This page concerns a HIT domain-containing protein from Bacillota and a 94-residue minibinder designed to hold it. HIT proteins are named for their histidine triad motif, and many of them bind nucleotides.

Target sequence: MSCKMCDKQKNIKDDPYFIMELETGYVILGWFQRFKGYTVFNCKEHGPELHNLEHSFKIKHLEEMSIVAEAVSNIFKPDKMNYELLGNGCPHIHWHLYPRVKGDTPIVSSVYQLSNEELFDESTRPNEEQREELKEKIKNEIVLLLSR

Starting binder sequence: GAEEAVRLAREVINHPALKPKHRKKLEAALKKLEKLIDAGDDDYAEVQEMFHKVYQEIKKAGDPDPSLMKLQRKAQFSIAMSMNPGVIGWEGDR

Backbone model:
């Protein structure tokens, strides 16, 4: 299979944005932090569809996705979490978890309203120290939530 | 495209406000980008990280030329869009 996400997962622990591995997926810090705490949860299985996943794996995957979102919410205190499962560019199952705060976009709507230039804005990309701090906060909270 | 990414990267490298130490690092990054393009490999994540590190070093130094910083953002954006479809870091697509 020529899926780029499947390929990248082979060396996931070397990725500077890798946070931690869960049973069904990988927690990865988003590169561009316009929405502070933006996190990606990559499914270990390619899919390509959520409904294609084996039932018990799918239920566990959804539970883990929810736990990651809860961790991000607890840390960053957004007004609303946005959950995106799209995959038009890469069909590998992956979740975008955006912590939204009132006024973070010109119009009250989805992240999609933003242009690629606004979304992929290097000025929102953390430096190494900031990145490691964000990763550590998210990891510790996930570990805490998993211990419940 | 990749051609635009290379063009913008060269503009950054030739920018008069770019200091020699940073120019060296970006020249190395551009060579890597050109090798990846020639090989038909569109995974430019390492090149992006190399450009990002220089951007952060310049910003941290406390004397950023606005036109250089703007050009760096354009170049980095173009590199990111050239390795799309689907995967910019782990943020791929909508």
């Amino acid at each position: 299979m020529s899926c780029k996400m499947c390929d990248k997962q082979k060396n996931i622990k070397d990725d500077p944005y890798f946070i931690m591995e869960l049973e069904t997926g990988y927690v990865i810090l988003g590169w561009f932090q316009r929405f502070k705490g933006y996190t990606v949860f990559n499914c270990k299985e390619h899919g390509p569809e959520l409904h294609n996943l084996e039932h018990s794996f799918k239920i566990k995957h959804l539970e883990e996705m929810s736990i990651v979102a809860e961790a991000v919410s607890n840390i960053f205190k957004p007004d609303k979490m946005n959950y995106e499962l799209l995959g038009n560019g890469c069909p590998h199952i992956h979740w975008h978890l955006y912590p939204r705060v009132k006024g973070d976009t010109p119009i009250v709507s989805s992240v999609y309203q933003l242009s690629n230039e606004e979304l992929f804005d290097e000025s929102t990309r953390p430096n190494e120290e900031q990145r490691e701090e964000l990763k550590e906060k998210i990891k510790n909270e996930i570990v805490l939530l998993l211990s419940r | 495209g990749a051609e635009e990414a290379v063009r913008l990267a060269r503009e950054v490298i030739n920018h008069p406000a770019l200091k020699p130490k940073h120019r060296k690092k970006l020249e190395a990054a551009l060579k890597k980008l050109e090798k990846l393009i020639d090989a038909g490999d569109d995974d430019y994540a390492e090149v992006q990280e190399m450009f990002h590190k220089v951007y952060q070093e310049i910003k941290k130094a406390g004397d950023p030329d606005p036109s250089l910083m703007k050009l760096q953002r354009k170049a980095q954006f173009s590199i990111a869009m050239s390795m799309n479809p689907g995967v910019i870091g782990w943020e791929g697509d909508r």

These are in silico predictions drawn from how a model scores the interface, so structures and outcomes alike are computed, not measured.

How does the starting design sit? In the model, helices 3 and 4 of the binder lie against the target, and a long loop at the binder's C-terminal end reaches across it. In helix 3, Ala45 and Gln48 rest on the target's Trp31, Glu49 pairs with the target's Arg125 and Arg131, and His52 hydrogen-bonds to the target's Glu122. In helix 4, Phe77 and Met81 cover the target's Phe120. In the loop, Trp90 fills a site lined by the target's Lys8, Gln9, Ile12, Asp15, Ile28 and Asn42, while Asp93 and Arg94 reach the stretch from Gly87 to Gly89. This design is the first baseline.

## Variant 1: position 76

Gln76, in the binder's helix 4, hydrogen-bonds to the target's Glu122 and packs against it. For the p.Gln76Met variant, what is the direction of any change in binding to the target?

Prediction: Downward; binding is expected to deteriorate, and the baseline stays. The model does not settle on a pose for Met76, so no new contacts can be read. A likely reason is that methionine's nonpolar side chain cannot replace the hydrogen bond to the charged Glu122.

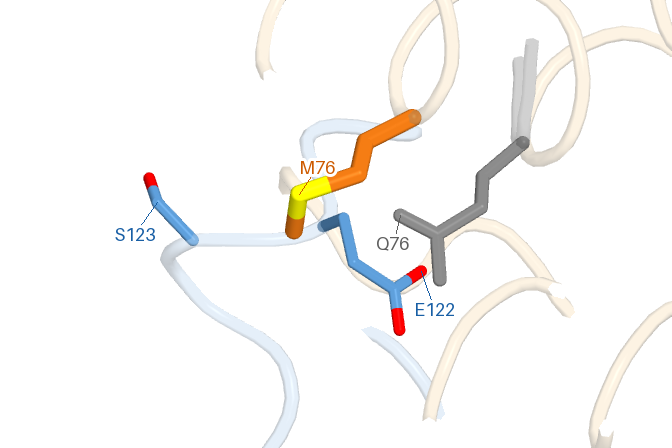
Close-up of p.Gln76Met laid onto the earlier design's pose, with the old side chain in gray, the new one in orange, and the target's Glu122 and Ser123 in blue. Dashes in these pictures mark polar contacts in a single prediction; some don't hold up in repeat predictions, and the text doesn't count them.

## Variant 2: positions 73, 76 and 91

Arg73 in helix 4 grazes the target's Asp121, Glu122 and Ser123. Gln76 bonds to Glu122, as before. Glu91, in the C-terminal loop, has its side chain hydrogen-bonded to the backbone of the target's Trp31 and Phe32, and it leans on Tyr38. Does p.Arg73Gln/p.Gln76Arg/p.Glu91Val do anything to binding at all?

Prediction: Yes, it is predicted to weaken it, and the baseline stays. The modelled placement is too uncertain to give new contacts. The three mutations cannot be separated, but valine's side chain has no means of keeping the hydrogen bonds of Glu91, which may be part of the cost.

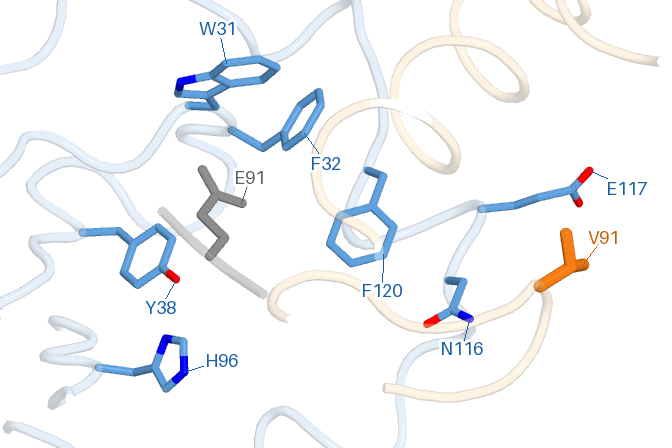
Close-up of p.Glu91Val laid onto the earlier design's pose, near the target's Trp31, Phe32, Tyr38, His96 and Phe120.

## Variant 3: positions 45, 56, 73 and 94

Ala45 in helix 3 rests on the target's Trp31. Gln56, at the far end of that helix, bonds through its side chain to the backbone of Arg125 and touches Asn127. Arg73 grazes the acidic pair Asp121 and Glu122. Arg94, the last residue, makes a backbone hydrogen bond to Asn88 and packs on Leu119. I have been asked to check this one: is the p.Ala45Asp/p.Gln56Tyr/p.Arg73His/p.Arg94Lys version a better binder than the baseline?

Prediction: No, it is expected to be the poorer binder, and none of the four mutations is kept. The model gives no trustworthy arrangement for them. One plausible cost, not isolated here, is the charged aspartate placed against the aromatic face of Trp31.

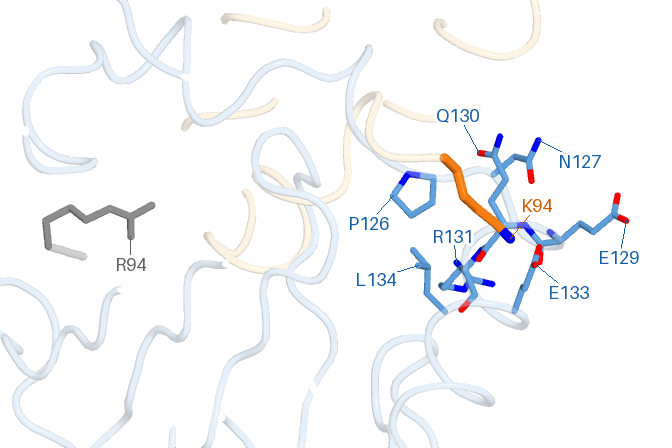
Close-up of p.Arg94Lys laid onto the earlier design's pose, with the target's Pro126, Asn127, Glu129, Gln130 and Arg131 among the residues drawn.

## Variant 4: positions 81, 89 and 90

Met81 in helix 4 packs on the target's Asn116 and Phe120. Gly89 in the loop just brushes Lys8 and Trp31. Trp90 sits among Lys8, Gln9, Ile12, Asp15, Ile28 and Asn42, with a hydrogen bond to Asp15. Would you expect p.Met81Lys/p.Gly89Tyr/p.Trp90Phe to loosen this binder's hold on the target?

Prediction: Yes, the hold is predicted to loosen, and the baseline is unchanged. No reliable new contacts emerge. The blame cannot be divided among the three, though a charged lysine looks like a poor partner for the greasy Phe120.

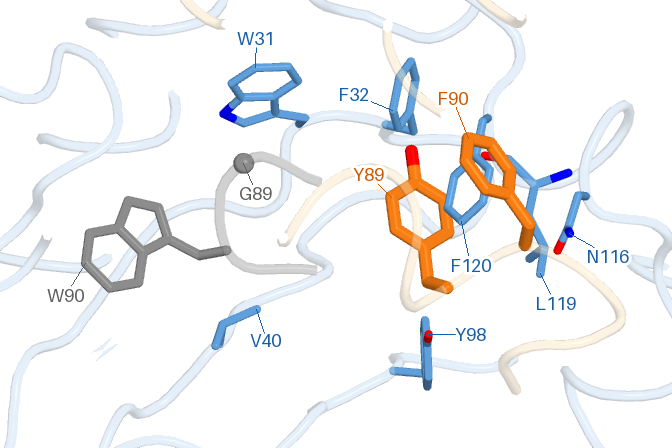
Close-up of p.Trp90Phe and p.Gly89Tyr laid onto the earlier design's pose, near the target's Trp31, Phe32, Val40, Leu119 and Phe120.

## Variant 5: position 83

Met83 opens the C-terminal loop and packs on the target's Trp31. For the p.Met83Ile variant, which way does binding to the target move, if it moves?

Prediction: Downward; the model expects poorer binding, and Met83 remains. The position of Ile83 is not resolved with any confidence. Both side chains are nonpolar and similar in size, so the contacts do not explain this result.

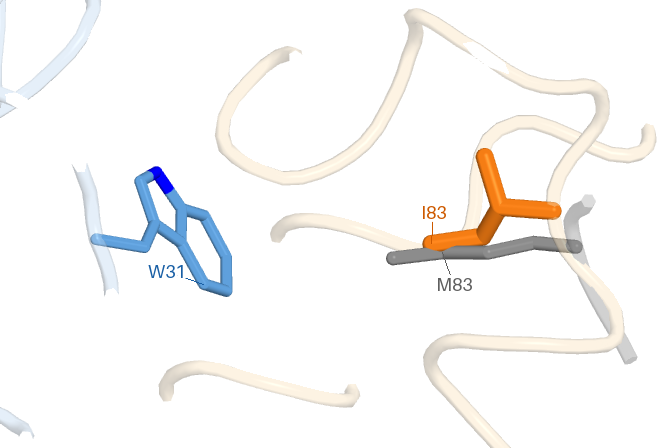
Close-up of p.Met83Ile beside the target's Trp31.

## Variant 6: positions 83, 85, 89 and 90

Met83 packs on the target's Trp31, Pro85 skims Gly89 of the target, the binder's own Gly89 skims Lys8 and Trp31, and Trp90 fills its site around Ile12 and Ile28. Does p.Met83Gln/p.Pro85Asn/p.Gly89Asp/p.Trp90Asp affect binding at all?

Prediction: Yes, it is predicted to weaken it, and all four mutations are dropped. Again the pose is too unsure to read. Replacing a large aromatic residue with a small charged one at position 90 probably hurts, but the other three changes may contribute.

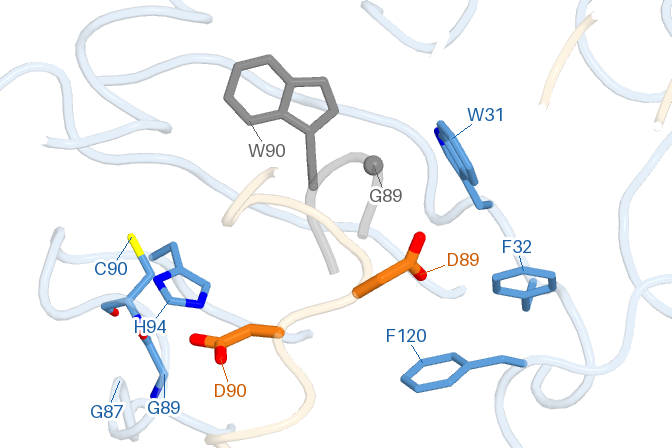
Close-up of p.Trp90Asp and p.Gly89Asp laid onto the earlier design's pose, with the target's Trp31, Phe32, Gly89, Cys90 and His94 among the residues drawn.

## Variant 7: position 77

Phe77 in helix 4 packs on the target's Asn116, Glu117 and Phe120. Someone wants this checked: is the p.Phe77His version a better binder than the baseline?

Prediction: No, it is computed to be a poorer one, and Phe77 stays. The model offers no dependable contacts for His77. Histidine is more polar than phenylalanine, which probably suits the neighbouring Phe120 less well.

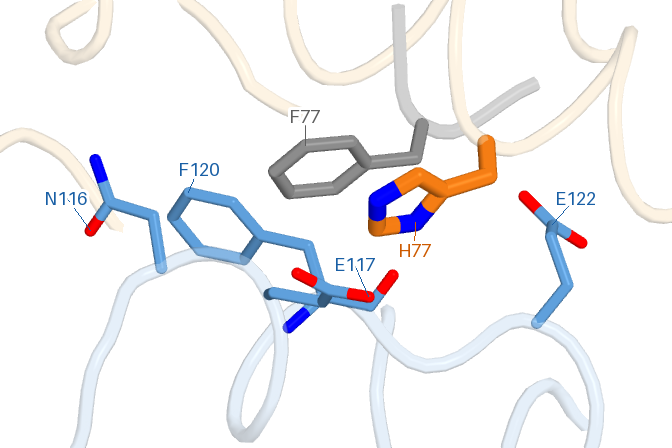
Close-up of p.Phe77His near the target's Asn116, Glu117, Phe120 and Glu122.

## Variant 8: positions 88, 90 and 91

Ile88 in the loop packs on the target's Phe120. Trp90 occupies its site and hydrogen-bonds to Asp15. Glu91 bonds through its side chain to the backbone of Trp31 and Phe32 and leans on Tyr38. Would you expect p.Ile88Phe/p.Trp90Phe/p.Glu91Gln to loosen the binder's hold?

Prediction: No, it is predicted to tighten it, and all three mutations carry forward into a new baseline. Phe88 now packs on Trp31, while Phe90 and Gln91 make only light contact around Tyr38 and His96. Elsewhere, Gln48 gains a hydrogen bond to Glu122 and Pro85 packs on the target's Gly89, while Val87 gives up Cys90. The aromatic pairing of Phe88 with Trp31 may help, but this variant does not show which mutation matters.

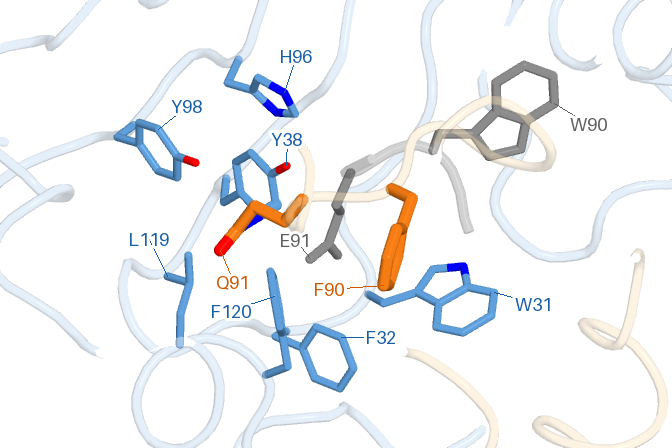
Close-up of p.Trp90Phe and p.Glu91Gln near the target's Trp31, Phe32, Tyr38, His96 and Phe120.

## Variant 9: position 55

In the new baseline, Tyr55 of helix 3 lightly touches the target's Glu122 and Ser123. For the p.Tyr55Met variant, what direction does any change in binding take?

Prediction: Downward; binding is expected to deteriorate, and Tyr55 is retained. Met55 has no steady contact with the target, and nearby Gln56 loses its hydrogen bond to the backbone of Arg125. Methionine lacks tyrosine's polar hydroxyl, which probably makes it a weaker neighbour for this polar patch.

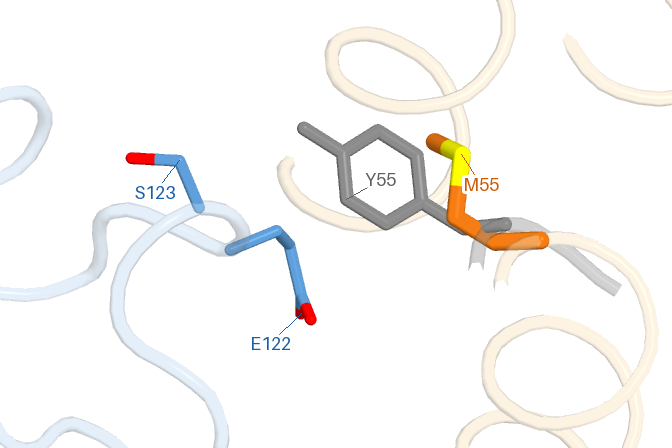
Close-up of p.Tyr55Met near the target's Glu122 and Ser123.

## Variant 10: position 88

Phe88, now part of the baseline, packs on the target's Trp31. Does p.Phe88Gly do anything to binding?

Prediction: Yes, it is predicted to weaken it, and Phe88 stays. Gly88 only brushes Asp15, Ile28 and Asn42. His52 and Tyr55 pack on Glu122, and the binder's Gly89 gains a backbone hydrogen bond with Trp31, but Gln48 loses Glu122, Asp93 loses His94, and Arg94 loses the backbone of Leu114. Glycine has no side chain to cover Trp31, which is the likely reason.

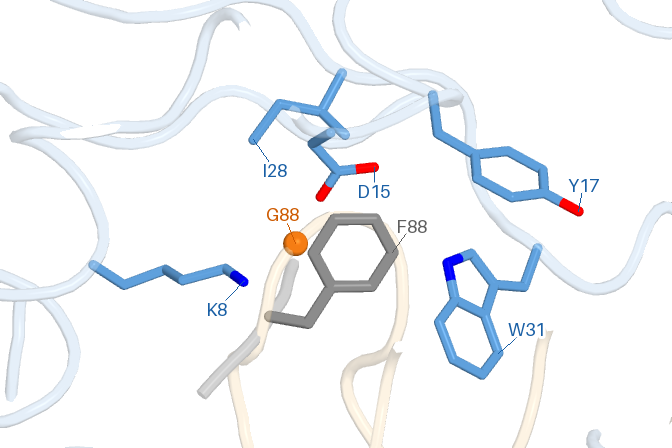
Close-up of p.Phe88Gly near the target's Lys8, Asp15, Tyr17, Ile28 and Trp31.

## Variant 11: position 48

Gln48 in helix 3 packs on the target's Trp31 and hydrogen-bonds to Glu122 and Arg125. Here is another one to verify: is the p.Gln48Trp version a better binder than the baseline?

Prediction: No, it is expected to be far poorer, and Gln48 stays. The model cannot place Trp48 convincingly. Tryptophan is much bulkier than glutamine, and there may be no room for it this close to the target.

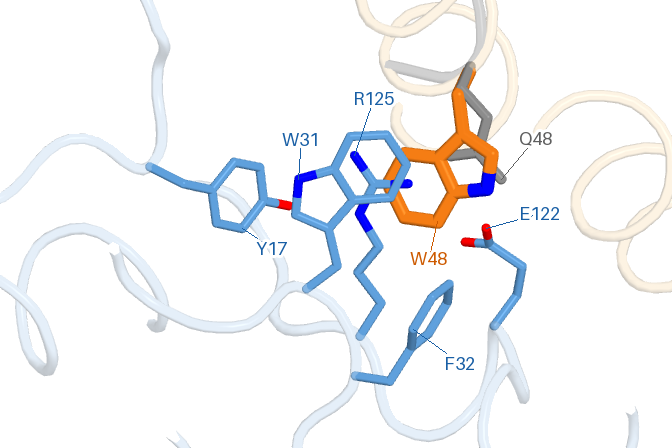
Close-up of p.Gln48Trp laid onto the earlier design's pose, near the target's Tyr17, Trp31, Phe32, Glu122 and Arg125.

## Variant 12: position 90

Phe90 in the baseline's loop only grazes the target's Tyr38 and His96. Would you expect p.Phe90Trp to loosen the hold on the target?

Prediction: No, it is predicted to tighten it, and Trp90 joins the baseline alongside Phe88 and Gln91. Trp90 packs on Phe120, Phe88 now reaches Met5 and Lys8, and Val87 packs on Trp31. Three contacts are lost: Asp42 with Lys4, Gln48 with Glu122, and Gln56 with the backbone of Arg125. The larger aromatic surface of tryptophan probably outweighs them.

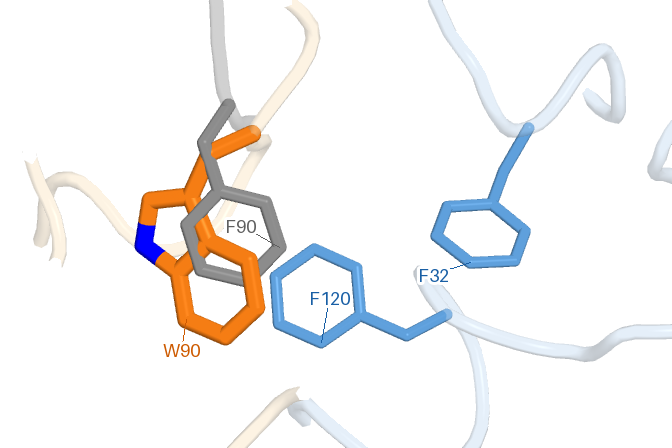
Close-up of p.Phe90Trp near the target's Phe32 and Phe120.

## Variant 13: position 49

Glu49 in helix 3 forms salt bridges with the target's Arg125 and Arg131. For the p.Glu49Gln variant, which way does binding go?

Prediction: Sharply downward; binding is expected to deteriorate by a large margin, and Glu49 stays. No pose for Gln49 can be trusted. Glutamine is close to glutamate in size but carries no charge, so the loss of attraction to two arginines is the likely cause.

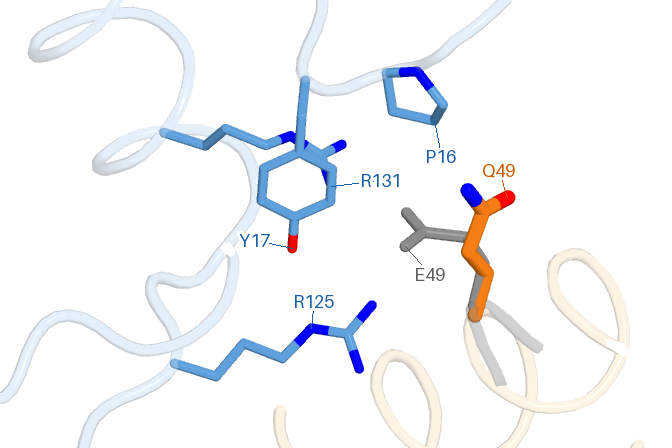
Close-up of p.Glu49Gln laid onto the earlier design's pose, near the target's Pro16, Tyr17, Arg125 and Arg131.

## Variant 14: positions 43, 89 and 91

Asp43, in the loop before helix 3, makes a salt bridge with the target's Lys8. The binder's Gly89 brushes Ile28, Leu29 and Trp31, and Gln91 packs on Tyr38 and Phe120. Does p.Asp43Asn/p.Gly89Asn/p.Gln91Phe change binding at all?

Prediction: Yes, it is predicted to weaken it greatly, and the baseline stays as it is. The model finds no settled arrangement. Asparagine cannot keep the charge pairing with Lys8, which may contribute, but the three effects are not separated.

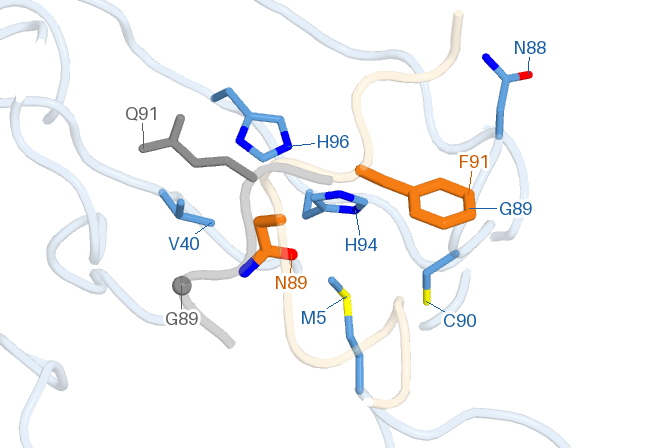
Close-up of p.Gln91Phe and p.Gly89Asn laid onto the earlier design's pose, with the target's Met5, Val40, Asn88, Gly89 and His94 among the residues drawn.

## Variant 15: position 80

Ala80 in helix 4 has no steady contact with the target. One more to check: is the p.Ala80Ile version a better binder than the baseline?

Prediction: Yes, it is expected to be the better binder, and Ile80 enters the baseline. The new side chain packs on the target's Phe32 and Phe120. Isoleucine brings more nonpolar surface than alanine, which suits two aromatic neighbours.

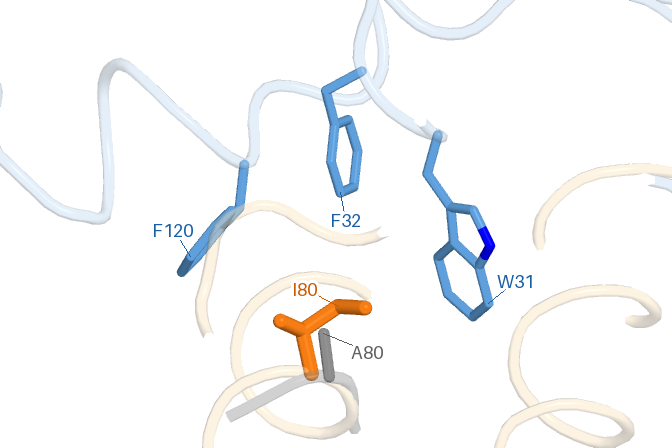
Close-up of p.Ala80Ile near the target's Trp31, Phe32 and Phe120.

## Variant 16: positions 77, 84, 88 and 94

Phe77 packs on the target's Asn116, Glu117 and Phe120, and Asn84 on Lys4. Phe88 is now well surrounded by Met5, Lys8, Gln9, Ile12, Ile28 and Asn42. Arg94 bonds through its side chain to the backbone of Val111, Tyr112 and Leu114. Would you expect p.Phe77Tyr/p.Asn84Trp/p.Phe88Gln/p.Arg94His to loosen the hold?

Prediction: Yes, it is predicted to loosen, and none of the four is kept. Tyr77 keeps its predecessor's contacts, Trp84 adds Met5 and Cys90, and His94 shifts towards His96, Tyr98 and Tyr112. Asp42 also regains Lys4, but Asp93 no longer packs on His94, and Gln88 has no steady contact. Losing the nonpolar Phe88 from its site is a likely cost, though not a proven one.

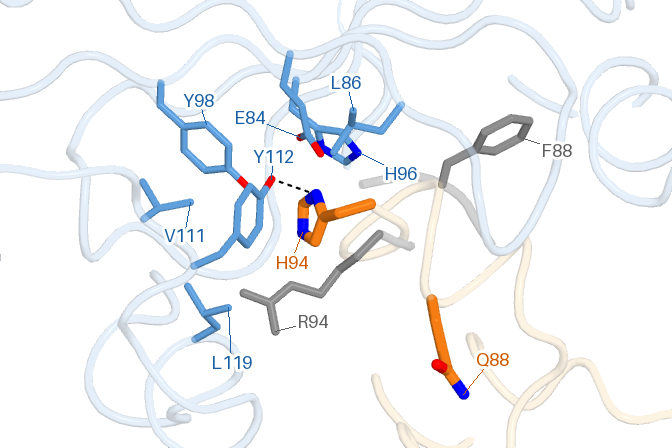
Close-up of p.Arg94His and p.Phe88Gln, with the target's Glu84, Leu86, His96, Tyr98 and Tyr112 among the residues drawn.

## Variant 17: positions 38, 48, 77 and 84

Asp38 in helix 2 has no steady contact with the target. Gln48 packs on Trp31 and bonds to Arg125, Phe77 packs on Asn116, Glu117 and Phe120, and Asn84 rests on Lys4. For the p.Asp38Glu/p.Gln48Ala/p.Phe77Leu/p.Asn84Pro variant, what is the direction of any change?

Prediction: Upward; binding is expected to improve, and all four mutations join the baseline. Ala48 still packs on Trp31, and Leu77 keeps all three of its predecessor's neighbours. Glu38 and Pro84 make no steady contact. Asp43 gains a salt bridge with Lys4, Arg73 one with Asp121, and Phe88 a backbone hydrogen bond to Lys8. In exchange, Glu49 loses Arg131, Met83 loses Trp31, and Pro85 loses Gly89. The new charge pairs may account for the gain, but no single mutation can be credited.

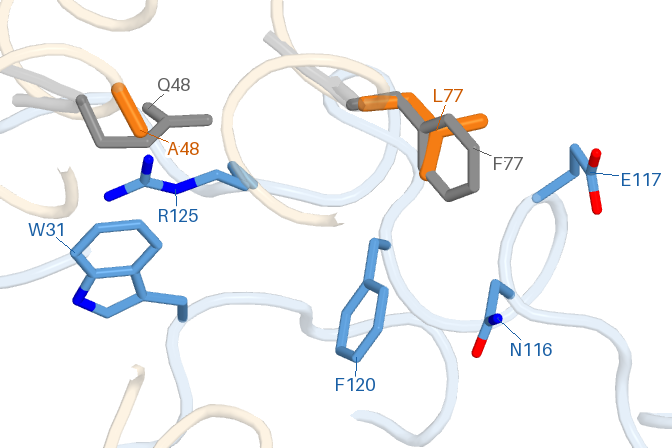
Close-up of p.Phe77Leu and p.Gln48Ala near the target's Trp31, Asn116, Glu117, Phe120 and Arg125.

## Variant 18: position 52

His52 in helix 3 hydrogen-bonds to the target's Glu122 and packs on both Glu122 and Arg125. Does p.His52Lys do anything to binding?

Prediction: Yes, it is predicted to weaken it greatly, and His52 stays. The model gives no confident position for Lys52. Lysine's positive charge next to Arg125 probably brings repulsion, even with Glu122 close by.

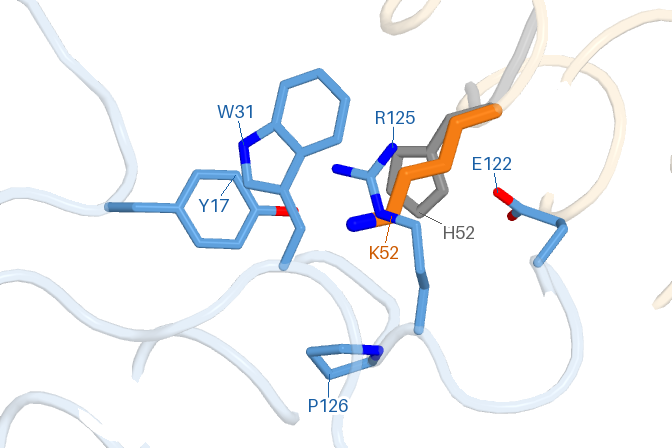
Close-up of p.His52Lys laid onto the earlier design's pose, near the target's Tyr17, Trp31, Glu122, Arg125 and Pro126.

## The design that stands at the end

Which design is the overall best? It is the baseline set by the p.Asp38Glu/p.Gln48Ala/p.Phe77Leu/p.Asn84Pro variant, which also carries Ile80, Phe88, Trp90 and Gln91. It is predicted to bind far better than the starting design, and its modelled interface is confident.

Final binder sequence: GAEEAVRLAREVINHPALKPKHRKKLEAALKKLEKLIEAGDDDYAEVAEMFHKVYQEIKKAGDPDPSLMKLQRKAQLSIIMSMPPGVFGWQGDR

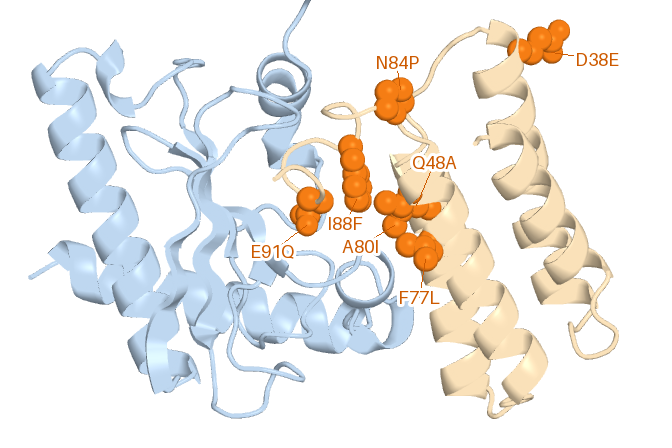
The whole final complex, with the target in pale blue, the binder in pale orange, and the side chains that differ from the start as orange spheres.

## What this target wants from a binder

Which positions carry the interface? The predictions favor acidic side chains facing the target's basic patch. Glu49 pairs with Arg125, and removing its charge alone is predicted to be very costly. Asp43 pairs with Lys4 and Lys8, though its loss is tested only alongside other mutations.

What suits the target's Glu122? Polar side chains do: Gln76, His52 and Tyr55 all meet it in the final model. Methionine at 76 or 55 is predicted to weaken binding, and lysine at 52, beside Arg125, to weaken it greatly.

What suits Phe120 and Phe32? Nonpolar residues along helix 4 do. Ile80 is favored on its own evidence. Leu77 is accepted as part of a group, whereas histidine there is disfavored. Met81 also belongs to this patch, but its replacement by lysine is never tested alone.

What does the loop need? Aromatic residues at 88 and 90. Glycine at 88 and phenylalanine at 90 each compare poorly with what the final design has there, and Trp90 ends up among Met5, Ile12, Ile28 and Val40. At 91, glutamine arrives in a favorable group, while valine and phenylalanine appear only in unfavorable ones, so that preference is tentative. Met83 is better left alone, for reasons the contacts do not reveal.

What should be avoided? Bulk at position 48, where tryptophan is strongly disfavored and alanine is tolerated within a group; loss of negative charge opposite the arginines; and added positive charge beside them.